The target was a bacterial MarR-family transcriptional regulator: MSIMKTKTSHSSRGPLLDKQLCFALHSTSLAMSKVYRKLLGPLGLTYSQYLVMMVLWEQDGLILSDIGRRLFLDSATLTPLLKRMEGAGLLLRQRDPSDERQVIVSLTPRGRALQEQAQSVPQGIARAAACSSEEVELLKAHLERLREALAVAEAN

The starting binder was an antibody Fv: VH: QVQLLQGGAGLLKPSETLSLTCAVYGGSLSDYDWSWIRQPPGKGLEWIGEISSSGITDYNPSLESRISISVDTSKNQVFLRVRFVTAADTAVYFCSGTHGKDEGFYVLDIWGQGTMVTVSS VL: DIVMTQSPLSLPVTPGEPASISCRSSQSLLDLDGDLLLVWYLQKPGQAPHLLIYLASNRASGVPGRFSGSGSGTDFTLKISRVEVEDVGVYYCMQDLHATLTFGQGTKLEIK

Antibody residues carry the prefix H: (heavy) or L: (light), target residues carry none, and numbering is sequential along each chain. All structures and binding outcomes here were predicted by computation, and none was measured experimentally.

The site spanned helices, loops and strands. In the starting model, L:D33 hydrogen-bonded to T46, S48 and the backbone of Y47 and S48, while L:L32 lay against S48 and L73. CDR-L3 met the helical residues A76 and T79. H:E50 formed a salt bridge with K83, H:S54 hydrogen-bonded to E86, and H:I56 covered the strand from R93 to R95. Each step modified the incumbent, the best design up to that point.

## Step 1: CDR-L3

The substitutions L:H98→Q and L:A99→L left predicted binding about the same, so the starting design remained the incumbent. The glutamine gave up histidine's packing on A76 and only grazed P80. The leucine kept T79 and reached K83, but the backbone hydrogen bond to A76 was lost. Gains and losses may have cancelled.

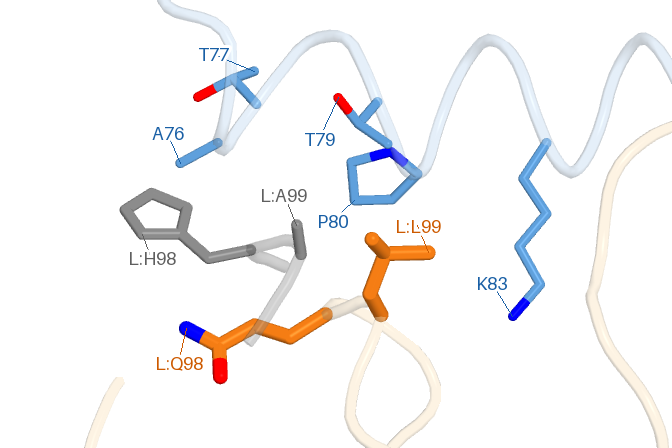
L:H98→Q and L:A99→L near A76, T79, P80 and K83, with old side chains gray, new ones orange and target residues blue. The close-ups each come from a single predicted structure, whose polar contacts are dashed; only those that persist from model to model count as bonds in the text.

## Step 2: CDR-H2 and CDR-L3

With H:I56→S and L:A99→I, the modelled interface deteriorated sharply, and the antibody could not be placed reliably. Serine offers little of the nonpolar surface that H:I56 had laid along R93, Q94 and R95. That is a plausible cause, although its effect could not be separated from the change beside A76 and T79.

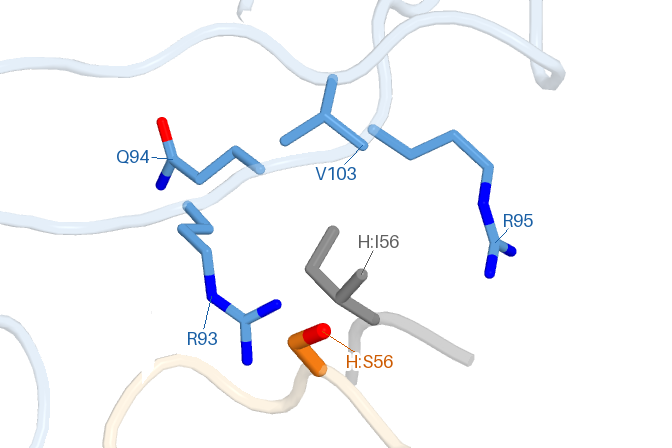
H:I56→S with R93, Q94, R95 and V103.

## Step 3: CDR-L1

The L:L32→W variant was predicted to bind far worse. Leucine had fitted against S48 and L73, whereas tryptophan yielded no dependable binding geometry. Its rigid indole ring was probably too bulky for this patch.

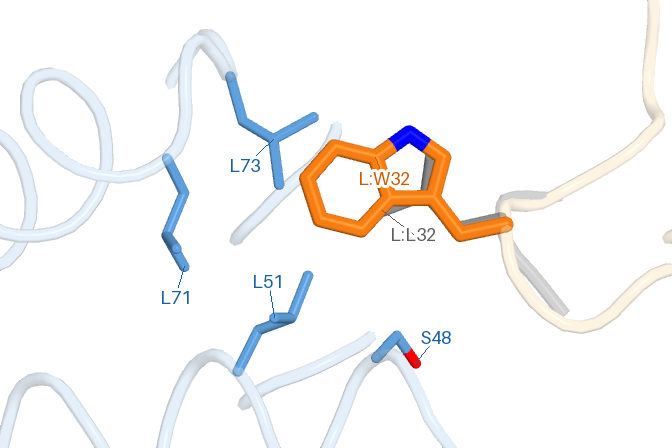
L:L32→W beside the target's S48, L51, L71 and L73.

## Step 4: CDR-H2

H:E50→Y had a negative predicted effect. Tyrosine still rested on K83 and added a hydrogen bond to R93, but it could not keep the salt bridge to K83. Elsewhere, L:L32 gained contact with T77 and L:A99 lost its backbone bond to A76. The charge pair appeared to be worth more than the new contacts.

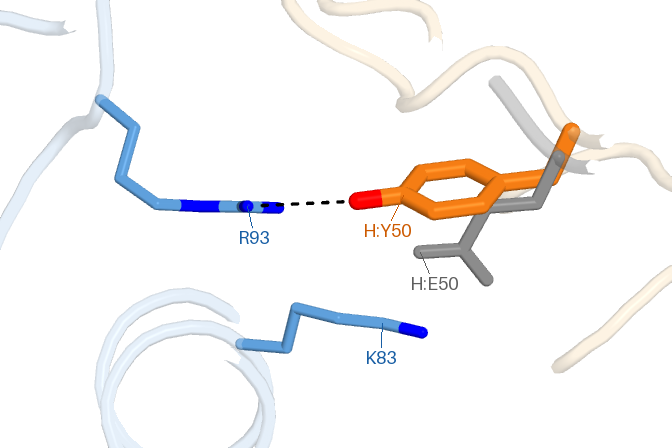
H:E50→Y with K83 and R93.

## Step 5: CDR-H3 and CDR-L3

Combining H:Y106→N with L:A99→G made no appreciable difference to predicted binding, and neither was retained. Asparagine replaced tyrosine's packing on K83 with glancing contacts. Glycine traded alanine's hold on A76 and T79 for a backbone hydrogen bond to K83, and L:L32 reached T77, which may together have compensated.

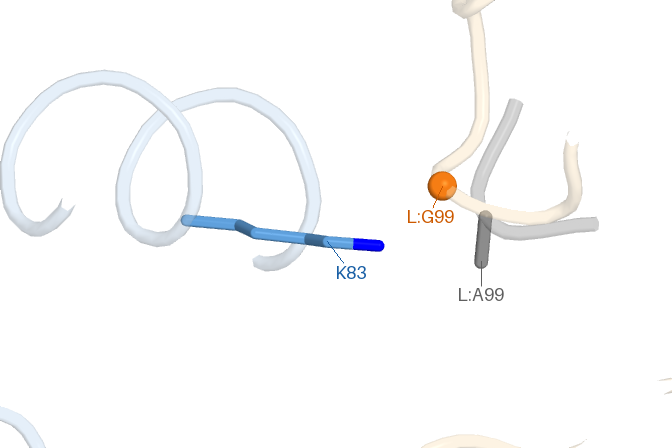
L:A99→G near K83, with the old binder overlaid on the new pose.

## Step 6: CDR-H3

After H:G100→I and H:Y106→R, the modelled interface improved, and this design became the incumbent. Local contacts changed little: isoleucine brushed G87 as glycine had, and arginine lay against K83 like tyrosine. However, H:D33 gained a salt bridge to K83, while H:S54 lost its bond to the R93 backbone. The benefit may therefore have been indirect, and neither substitution could be credited alone.

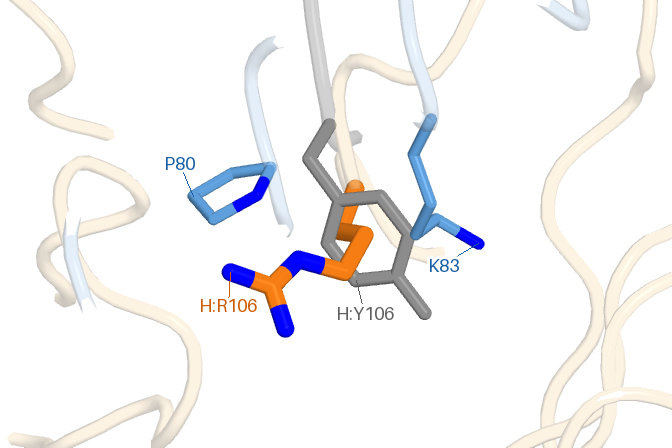
H:Y106→R beside P80 and K83.

## Step 7: CDR-H2

The design carrying H:S52→V and H:D58→T was predicted to bind worse. Valine turned a marginal contact with K83 into packing, and threonine stayed near T79, but neither kept its predecessor's slight contact with R93. H:S54 lost its hydrogen bond to E86, and the positive H:R106 came close to K83. These polar costs may have outweighed the added packing.

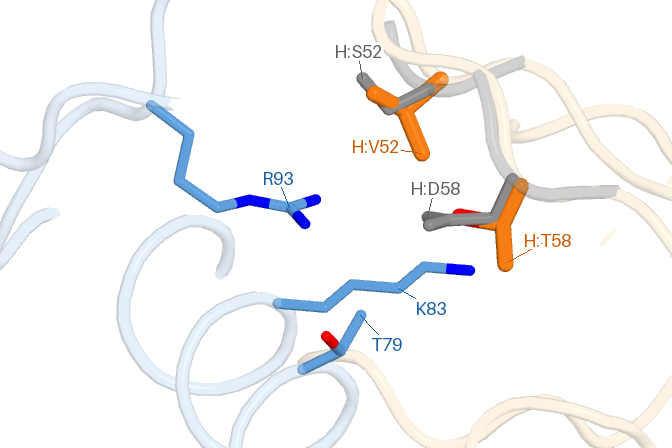
H:S52→V and H:D58→T with T79, K83 and R93.

## Step 8: CDR-L1

For L:D31→Q with L:D33→Y, the predicted effect was strongly negative, and no trustworthy complex emerged. L:D31 had formed a salt bridge with R84, and L:D33 had bonded to the segment from T46 to S48. Glutamine lacks the charge for the first role, and tyrosine was probably too large for the second.

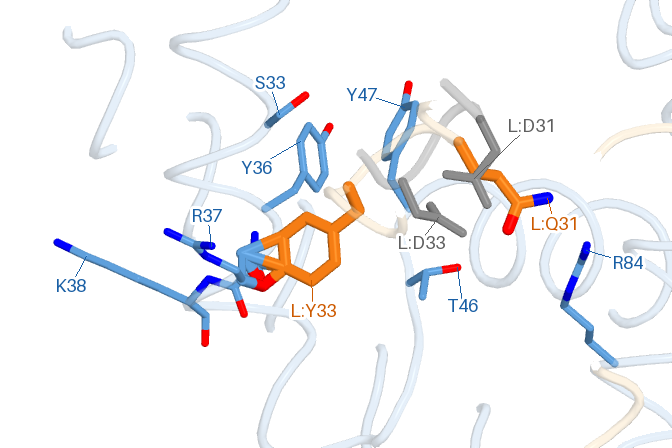
L:D31→Q and L:D33→Y amid target residues including R37, T46, Y47 and R84.

## Step 9: CDR-H3

H:G104→L was essentially neutral in the prediction and was not carried forward. Glycine had skimmed K83 and R84, and leucine found no lasting contact. A new backbone hydrogen bond between H:E103 and R84 may have been offset by H:R106 approaching the like-charged K83.

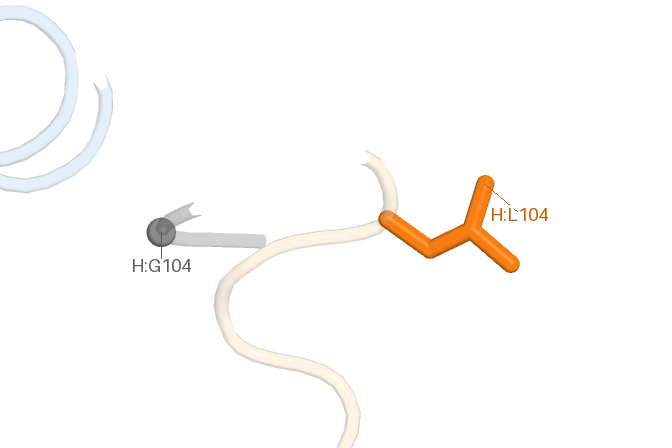
H:G104→L, with the old binder overlaid on the new pose and no target residue near enough to draw.

## Step 10: CDR-H1 and CDR-H3

When H:D33→V and H:F105→Y were introduced, the modelled interface deteriorated. Tyrosine preserved phenylalanine's packing on R84, but valine abolished a salt bridge to K83, making it the likelier cause. Although H:D58 now paired with K83, H:R106 also moved near that lysine, H:E50 stopped packing against it, and H:T57 lost a hydrogen bond to R95.

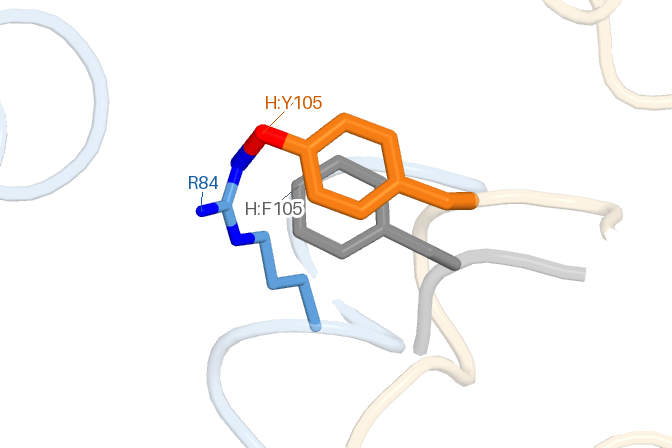
H:F105→Y beside R84.

## Step 11: CDR-L1

With L:D31→E alone, the antibody was predicted to bind far worse. The salt bridge to R84 survived, but packing was lost between L:L32 and L73 and between H:E50 and K83. The extra methylene may have shifted the antibody as it maintained the charge pair, though the contacts only partly explained so large a drop.

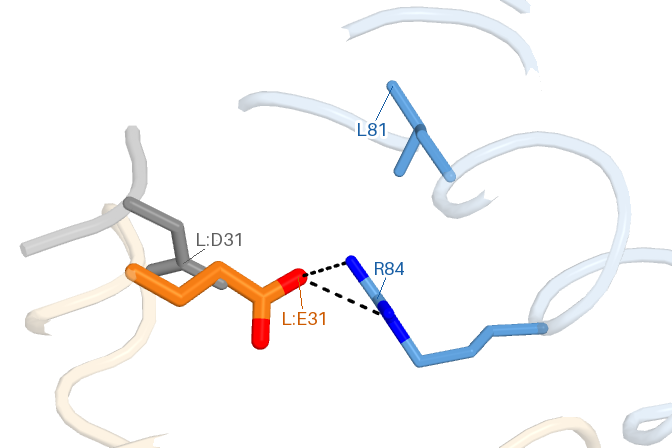
L:D31→E with the target's L81 and R84.

## Step 12: CDR-H2 and CDR-H3

H:S54→F and H:E103→D together had a negative predicted effect. Phenylalanine replaced a hydrogen bond to E86 with nonpolar contact, generally a poor exchange beside a carboxylate. The shorter aspartate lost glutamate's packing on G87 and A88. Either could have contributed, despite new packing between H:D33 and K83.

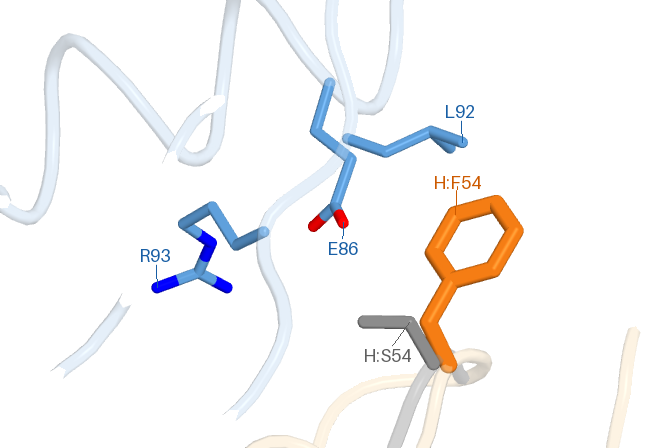
H:S54→F near the target's E86, L92 and R93.

## Step 13: CDR-L1

L:D33→N caused the modelled interface to deteriorate. Asparagine retained the hydrogen bonds from T46 to S48 but no longer packed against S48, and L:L32 lost contact with L73. A carboxylate generally accepts hydrogen bonds from hydroxyls and backbone NH groups more strongly than an amide does, which may explain why similar shape was insufficient.

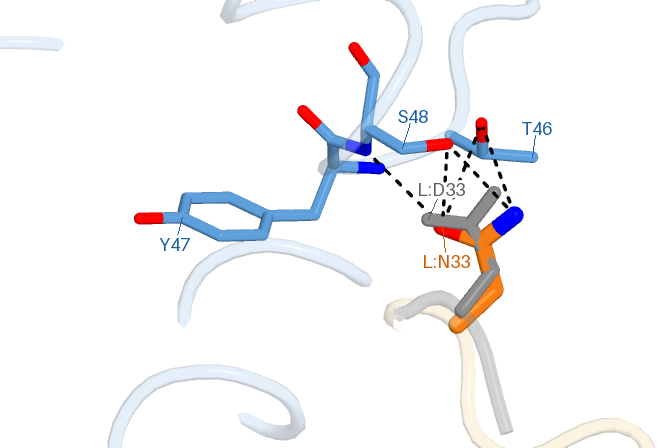
L:D33→N with T46, Y47 and S48.

## Step 14: CDR-L3

The L:D96→N variant was predicted to bind better and became the incumbent. Aspartate had only grazed P80 and R84, and asparagine made no persistent target contact. The contacts did not explain the gain, since H:E50 also lost packing on K83 and H:R106 drew near that lysine. Removing a charge that lacked a firm target partner may have helped.

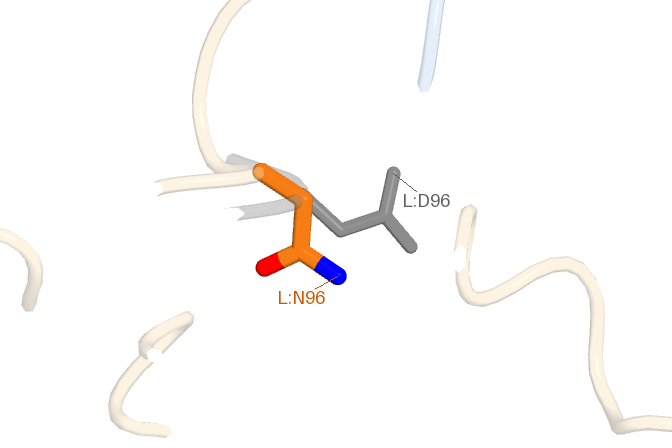
L:D96→N, with no target residue close enough to show.

## Step 15: CDR-L1 and CDR-L3

Pairing L:D33→G with L:A99→I gave a strongly negative predicted effect. Isoleucine kept the backbone bond to A76, and its packing shifted from A76 and T79 to T79, P80 and K83. Glycine, however, forfeited all of aspartate's hydrogen bonds from T46 to S48, which was probably the dominant loss.

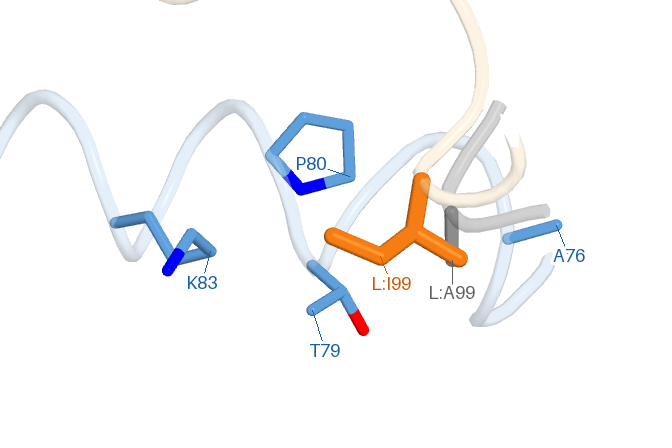
L:A99→I with A76, T79, P80 and K83.

## Step 16: CDR-H3 and CDR-L1

Following H:E103→Q and L:D33→I, the modelled interface deteriorated severely, leaving the binding orientation uncertain. H:E103 had made only fleeting contact with R84, so the light-chain change was the more plausible cause. An isoleucine side chain cannot accept the hydrogen bonds offered by T46, Y47 and S48.

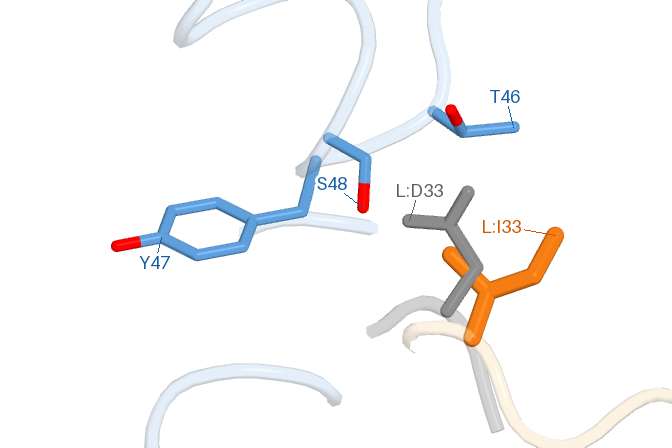
L:D33→I beside T46, Y47 and S48.

## Step 17: CDR-L1 and CDR-L3

L:L32→M and L:A99→L had a positive predicted effect, and both were kept. Flexible methionine preserved the contacts with S48 and L73. Leucine retained alanine's packing on A76 and T79, added P80 and, unlike in step 1, kept the backbone bond to A76. Extra packing with that bond intact may explain the gain, but neither substitution was tested alone.

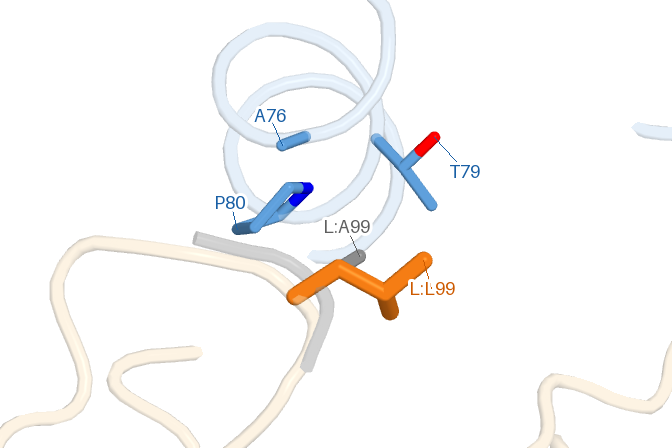
L:A99→L with A76, T79 and P80.

## Final design and target preferences

The best design came from step 17 and carried H:G100→I, H:Y106→R, L:L32→M, L:D96→N and L:A99→L. It had a confidently modelled interface and was predicted to bind far better than the starting antibody.

Its sequence was: VH: QVQLLQGGAGLLKPSETLSLTCAVYGGSLSDYDWSWIRQPPGKGLEWIGEISSSGITDYNPSLESRISISVDTSKNQVFLRVRFVTAADTAVYFCSGTHIKDEGFRVLDIWGQGTMVTVSS VL: DIVMTQSPLSLPVTPGEPASISCRSSQSLLDMDGDLLLVWYLQKPGQAPHLLIYLASNRASGVPGRFSGSGSGTDFTLKISRVEVEDVGVYYCMQNLHLTLTFGQGTKLEIK

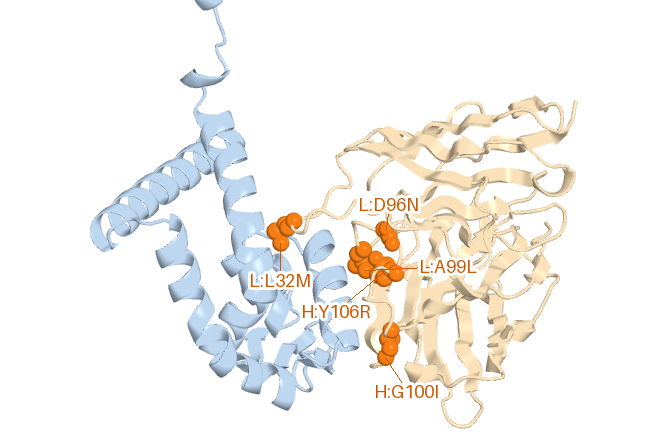
The final complex, with the target pale blue, the binder pale orange and side chains that differ from the start as orange spheres.

On the light chain, the predictions favored aspartate at L:33 to bond with T46, Y47 and S48, and at L:31 to pair with R84. They also favored a moderately sized nonpolar residue at L:32 against L73. Leucine suited L:99 when its backbone bond and the packing of L:H98 on A76 were preserved, and neutral asparagine was preferred to aspartate at L:96.

On the heavy chain, the preferred models placed the acidic H:D33 and H:E50 around K83, a small hydrogen-bonding residue at H:54 beside E86, a hydrophobic one at H:56 along the strand, and an aromatic one at H:105 against R84. Isoleucine at H:100 and arginine at H:106 were favored as a pair. Of these heavy-chain positions, only H:50 was tested alone.

The predictions argued against a bulky ring at L:32, against trading salt bridges or hydrogen bonds for packing, and against even conservative changes to the aspartates at L:31 and L:33.